Fitting a small helical binder to a charged face of a BAR domain protein

A protein surface crowded with charged and polar side chains poses a chemical problem: water already serves it well, and a binder must repay every hydrogen bond it displaces. This site, on a BAR domain-containing protein from a Deltaproteobacteria bacterium, mixes lysines, an arginine and aspartates with a few nonpolar residues.

The target sequence: MSERMKMLKEVAICADKFPKKTESLGGIATEAFGNKHKAQIKSLENIANTALKVSDVLDYIKRQTGKSEQDKRWKSKQLGERLLNEIREHLKKDRDTVCKRLNITAEENHLEVYLLLIREFVRQVVIHYEYEISKL

The starting 89-residue minibinder: SREELKKELKENKKEVKKIYKDAIEALNDNSELIKEFREFLIGLPPPMINEVKELVKEVKDASPEEIKDQIEDLKDIKKEFKKLFKKLQ

Here is the predicted structure of the unmutated complex.
Amino acid sequence: MSERMKMLKEVAICADKFPKKTESLGGIATEAFGNKHKAQIKSLENIANTALKVSDVLDYIKRQTGKSEQDKRWKSKQLGERLLNEIREHLKKDRDTVCKRLNITAEENHLEVYLLLIREFVRQVVIHYEYEISKL
Amino acid sequence: SREELKKELKENKKEVKKIYKDAIEALNDNSELIKEFREFLIGLPPPMINEVKELVKEVKDASPEEIKDQIEDLKDIKKEFKKLFKKLQ
Repeated sequence: MSERMKMLKEVAICADKFPKKTESLGGIATEAFGNKHKAQIKSLENIANTALKVSDVLDYIKRQTGKSEQDKRWKSKQLGERLLNEIREHLKKDRDTVCKRLNITAEENHLEVYLLLIREFVRQVVIHYEYEISKL
Repeated sequence: SREELKKELKENKKEVKKIYKDAIEALNDNSELIKEFREFLIGLPPPMINEVKELVKEVKDASPEEIKDQIEDLKDIKKEFKKLFKKLQ
């Protein structure tokens, strides 16, 4: 199994543990955006898949949160801050766990694992958002 | 290659033209929103095409104010994608 395939497998194992949080955040996103602002949360996934740096994903969330009115959209139940915290704290720890298991020491490979985890986490949040929206 | 890029840009323009025709039909006589939507579609980044298609499907069931809010959201996102594409160049 190639080193890249091992990395993708370990990321998938971590991602199987995301659903409790991604379901909760997806539900919060449904309340925050409804059908009127679905582009804001769906574009988070497109940004995560397009970005080459973690800071690009974080900056998108920060800018959208800064533009939001109090208790609306990205500020509804602190959605933006919750997403920033998940990326900065929990996914960073998951990155370190994956890198330790695979004996990855190079910083650029740490960054790649981190981006893969962020993309998977965001993908799940958007899936749960879309699922909950479909019930309305 | 240059020919592959040229083909992708042609296909993108074709999809945008179809989106605009569908939007005109859905917006009916709302000339202000039609003008705003046309201006927005100029230079639309390819990753946004599916999101804009979804907006057009919802236009006939949404109020003009809801449509305007969604267009404003997409304008902000368009700026974000343009920043990312410049970094990839």

Every structure and every verdict on binding here comes from computation, with no experiment behind it.

The binder's fourth helix makes most of the initial contacts, running from target Lys36 to Leu52, with help from the third. All changes are to the binder, and each mutant is built on and compared with the best design so far, the incumbent.

What do D73T, I77H and E80D do together? Predicted affinity falls, and the mutant has no reliable pose. In the incumbent, Asp73 hydrogen bonds to target His37 and Gln40, Ile77 rests on target Ala39 and Ser43, and Glu80 pairs with target Arg63. Any of these could suffer.

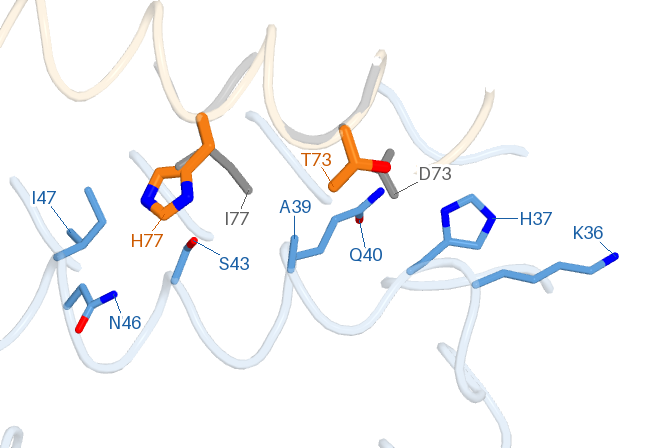
D73T and I77H overlaid on the earlier pose near target His37, Gln40 and Ser43, with old side chains gray, new ones orange and target residues blue. Each close-up shows one of several predicted models, with close polar atoms joined by dashes; only those that persist from model to model count as bonds in the text.

How about E51D, Q70L, E80L and K87L? Computed binding goes down, with placement uncertain. Leucines cannot maintain the salt bridges from Glu80 to target Arg63 and from Lys87 to target Asp56, which may explain it.

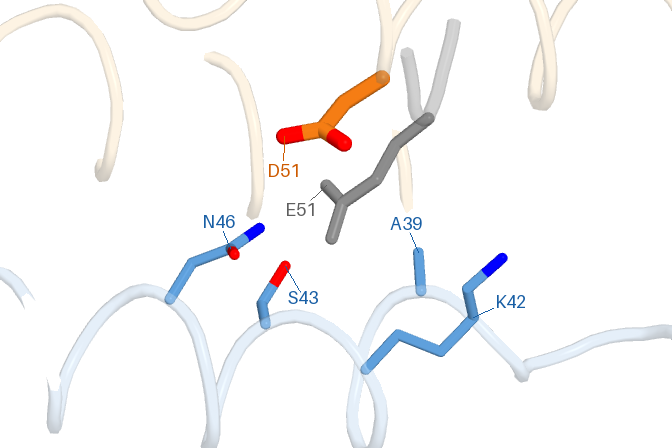
E51D overlaid on the earlier pose near target Ser43 and Asn46.

Are D76E and I77L interchangeable with the originals? Predicted affinity falls, and no dependable pose emerges. Asp76 pairs with target Lys67, next to the packing made by Ile77. Charge and hydrophobicity are preserved, so length or branching presumably matters.

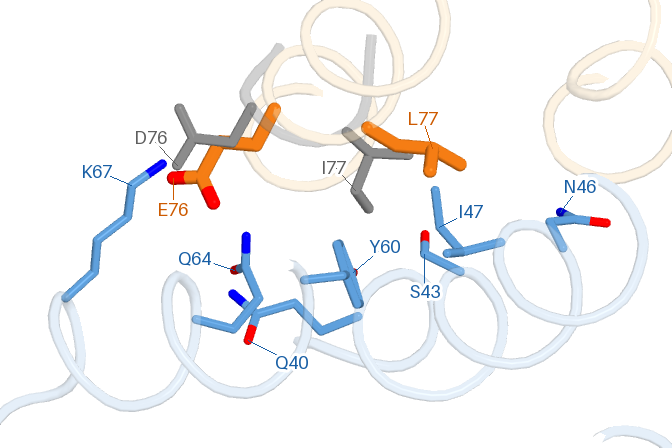
I77L and D76E near target Ser43 and Lys67.

What happens with K82L and L88N? Computed binding goes up, making this the incumbent. Position 82 has no lasting target contact either way. Asn88 still touches target Leu52, and its amide adds a hydrogen bond to the backbone of target Thr50. Binder Glu54 also gains a salt bridge to target Lys42.

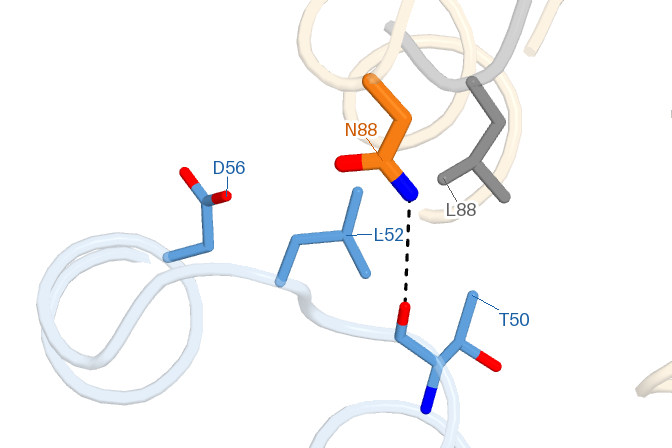
L88N beside target Thr50 and Leu52.

Where do E80K, K83R and N88Q lead? Predicted affinity falls sharply, leaving the pose in doubt. Glu80 bridges target Arg63 and Lys67 in the incumbent, and Lys83 already sits near that arginine. Reversing the charge at 80 probably crowds positive groups together.

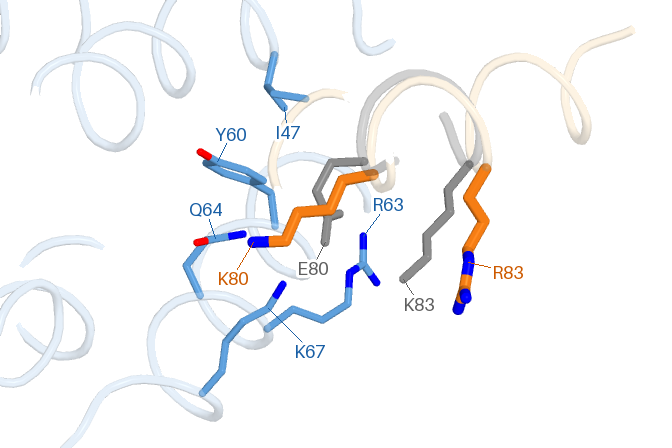
E80K and K83R overlaid on the earlier pose near target Arg63 and Lys67.

And D73E with L84A? Computed binding drops steeply, without a trustworthy pose. Lengthening Asp73 could misalign its hydrogen bonds, while alanine offers little to replace Leu84 against target Thr50, Ala51 and Asp56.

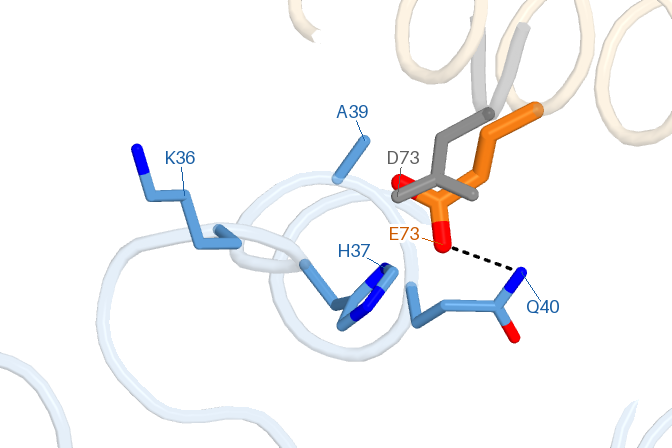
D73E beside target His37 and Gln40.

What comes of L44I, E54D and L84I? Predicted affinity falls. Loop residue 44 stays off the interface and Asp54 keeps the salt bridge to target Lys42. Ile84 trades target Thr50 and Ala51 for Ile47. These modest shifts offer no clear explanation.

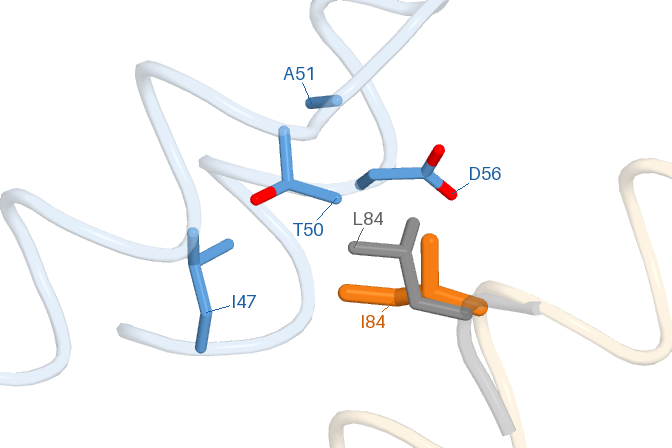
L84I among target Ile47, Thr50, Ala51 and Asp56.

How does the binder respond to E51A and K53E? Computed binding goes down, and the pose is unresolved. Binder Lys53 has no steady partner, so the likelier cost is losing Glu51's hydrogen bonds to target Ser43 and Asn46 with little in their place.

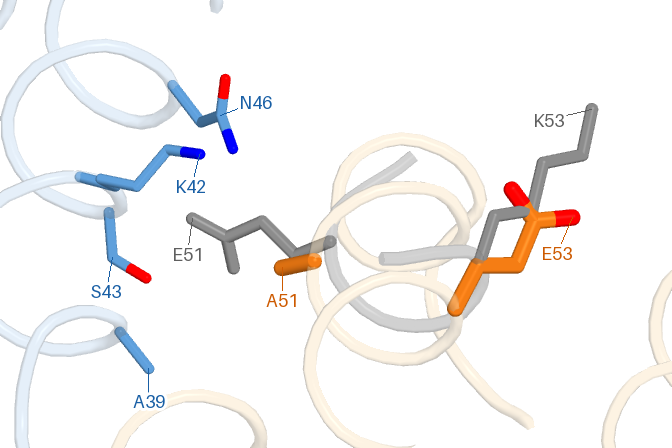
E51A and K53E with target Ser43 and Asn46.

What about E66Y, D69E and N88W? Predicted affinity rises sharply, and the mutant takes over as incumbent. Where Glu66 had no steady contact, Tyr66 lies against target Lys36 and hydrogen bonds to the backbone of target Asn35. Glu69 gives up a salt bridge to that lysine, and Trp88 packs against target Thr50 in place of a hydrogen bond. Aromatic surface at both ends of the helix may help, as may new hydrogen bonds from binder Gln70 and Asp76.

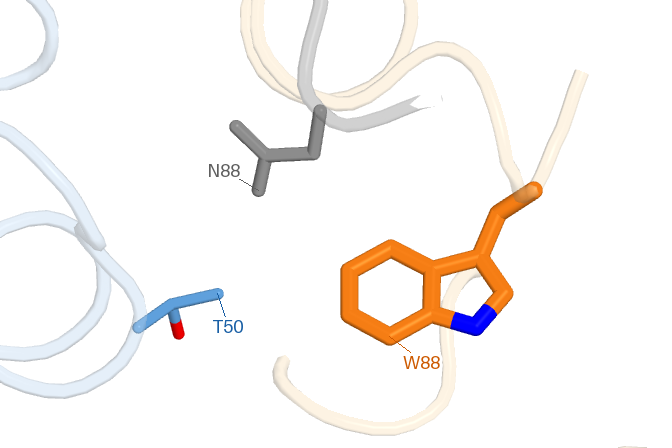
N88W beside target Thr50, with the old binder overlaid on the new pose.

Can E58G and E80H be accommodated? Computed binding goes down a long way, with no convincing pose. The changes remove acids paired with target Lys38, Arg63 and Lys67, and glycine may also loosen the third helix.

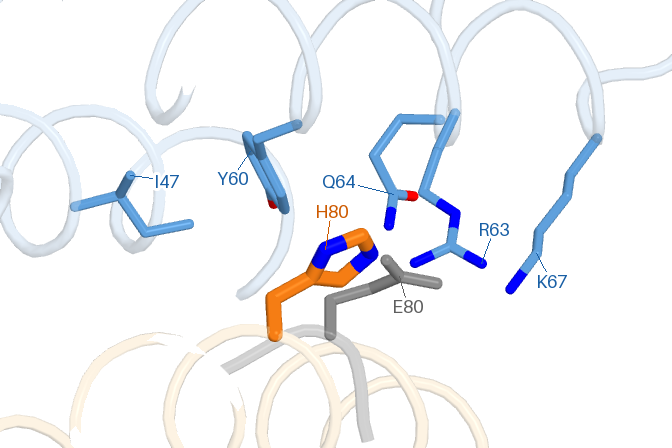
E80H near target Tyr60, Arg63 and Lys67.

What follows from D73T and F81A? Predicted affinity falls heavily, and the placement is unreliable. Asp73's hydrogen bond to target His37 is at risk, and removing Phe81's ring probably leaves a gap over target Asn46 and Ile47.

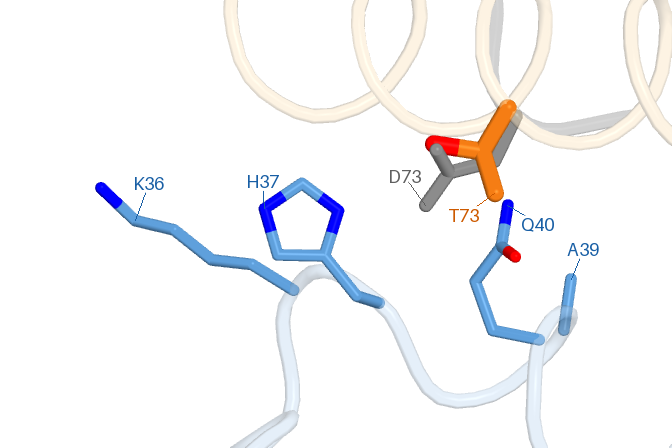
D73T overlaid on the earlier pose near target His37 and Gln40.

How do the aromatic swaps Y66F and F85W fare? Computed binding goes down. Phe66 still packs but, lacking a hydroxyl, loses the hydrogen bond to target Asn35. Phe85 covered target Ile47, Thr50, Ala51 and Asp56, whereas Trp85 holds no steady contact, perhaps because it is too bulky.

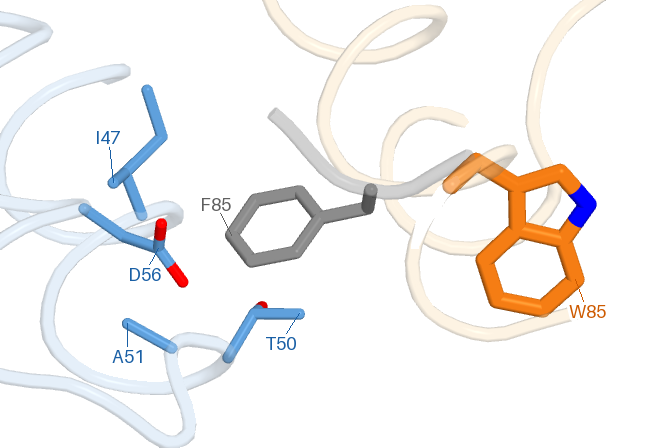
F85W near target Ile47, Thr50, Ala51 and Asp56.

What is the effect of Q70W, D76T, I77T and F81Y? Predicted affinity plunges, and no firm pose is found. Threonine cannot reproduce Asp76's salt bridge to target Lys67, and Gln70's hydrogen bond to the backbone of target Lys36 is also at stake. Blame cannot be divided among the changes.

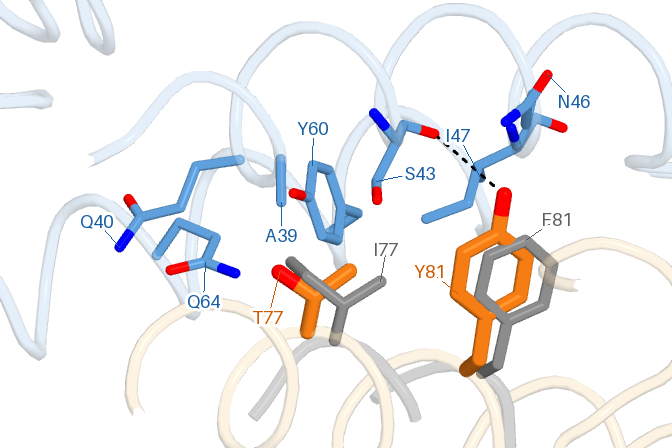
I77T and F81Y near target Ser43, Asn46 and Ile47.

What of E51K, D73Q, F81D and F85M? Computed binding goes down sharply, with the pose uncertain. Two rings leave target Ile47, one replaced by a charge that is costly to bury, and Lys51 may be repelled by nearby target Lys42.

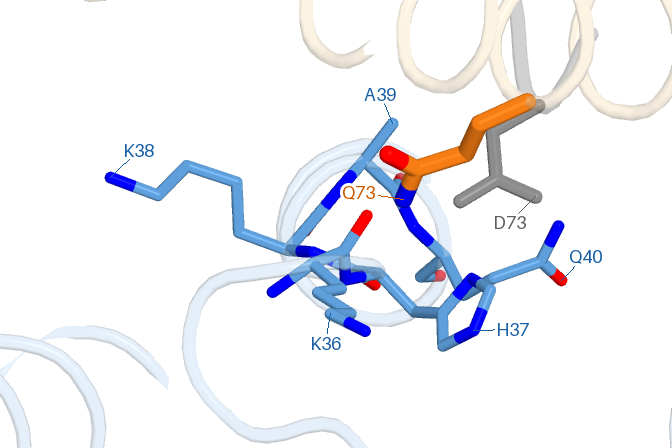
D73Q overlaid on the earlier pose near target His37 and Gln40.

How do P47N, E51F, F81H and L84I combine? Predicted affinity rises, giving a new incumbent. Phe51 exchanges hydrogen bonds for broad packing over target Ala39, Lys42, Ser43 and Asn46. That asparagine now hydrogen bonds to binder His81 and to the backbone of binder Asn47, where proline only grazed it. His81 keeps a ring on target Ile47, and Ile84 retains leucine's partners. The combination seems to cover the patch while satisfying its polar group.

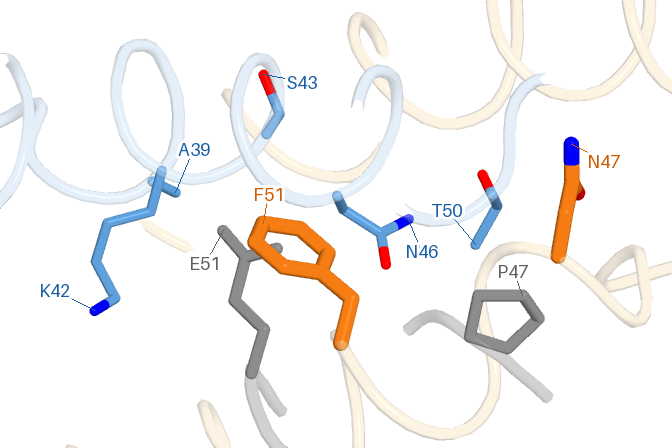
E51F and P47N beside target Ala39, Lys42, Ser43, Asn46 and Thr50.

What do L55A, E80A and I84S bring? Computed binding falls a long way. Ala55 no longer reaches target Ala39. Ala80 still touches target Tyr60 but forfeits both salt bridges, and Ser84 only brushes target Asp56, leaving target Ile47 and Tyr60. Lost packing and lost charge pairing probably both count.

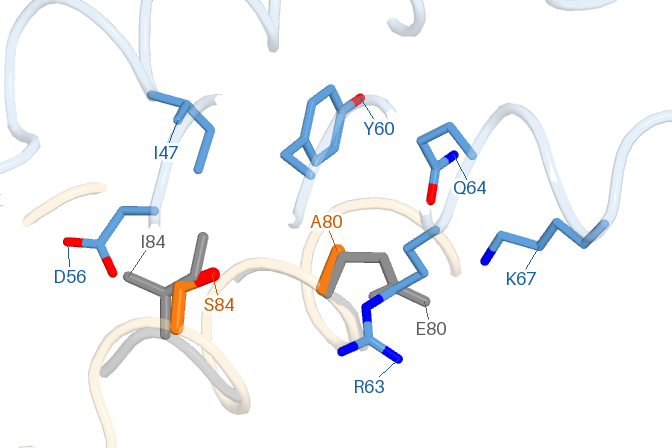
E80A and I84S near target Ile47, Asp56, Tyr60, Arg63 and Lys67.

How does the pair M48A and W88N compare? Predicted affinity rises, and this becomes the incumbent. Residue 48 only skims target Asn46 in either form. Asn88 gives up packing on target Thr50 and Ala51, keeps Leu52 and the hydrogen bond to Asp56, and adds one to target Lys53. A small amide plausibly suits this charged edge, which suggests the earlier gain did not depend on tryptophan.

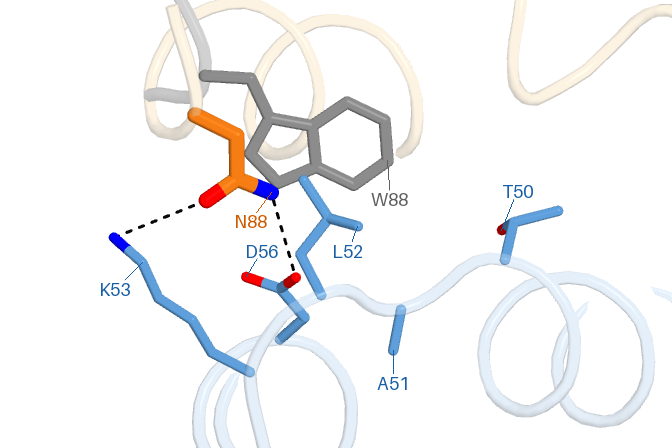
W88N beside target Leu52, Lys53 and Asp56.

And Q70I with E80R? Computed binding goes down steeply, with no credible pose. Isoleucine's side chain cannot hydrogen bond to target Lys36, and Arg80 would face the positive pair that Glu80 bridges.

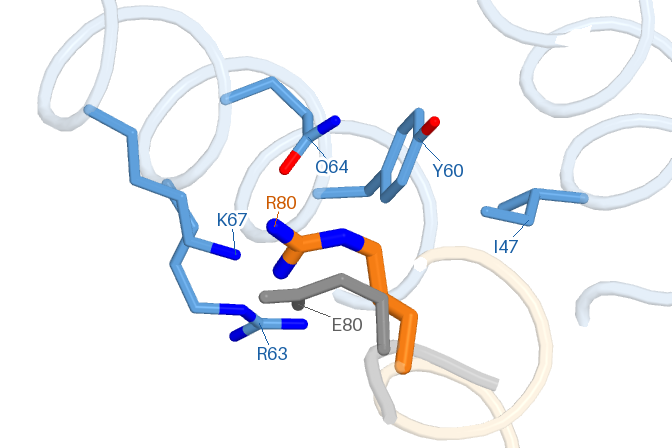
E80R overlaid on the earlier pose near target Arg63 and Lys67.

The best design overall is therefore the M48A and W88N mutant, with a confidently modelled interface and predicted affinity far above the start. It carries P47N, M48A, E51F, E66Y, D69E, F81H, K82L, L84I and L88N.

Its sequence: SREELKKELKENKKEVKKIYKDAIEALNDNSELIKEFREFLIGLPPNAINFVKELVKEVKDASPEYIKEQIEDLKDIKKEHLKIFKKNQ

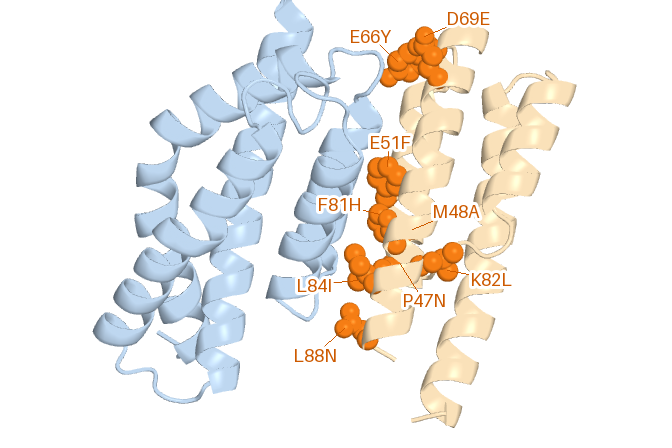
The final complex, with the target pale blue, the binder pale orange and side chains that differ from the start as orange spheres.

So what does this target want? Since changes always came in groups, individual preferences are inferences. The predictions favor acids along the binder's fourth helix: Glu80 for target Arg63 and Lys67, Asp76 for target Lys67 and Gln64, and Asp73 for target His37 and Gln40. Every mutant altering one of these has lower computed binding, even when the charge is kept.

In the middle, they favor snug packing from binder Phe51, Ile77 and isoleucine or leucine at 84, with His81 combining a ring on target Ile47 with a hydrogen bond to target Asn46. At the ends, they favor binder Tyr66 and Gln70 along the target's Asn35 and Lys36 loop, and binder Lys87 and Asn88 around target Asp56. They argue against positive charge at binder position 80, small side chains at 81 or 84, and replacing Ile77 or Phe85.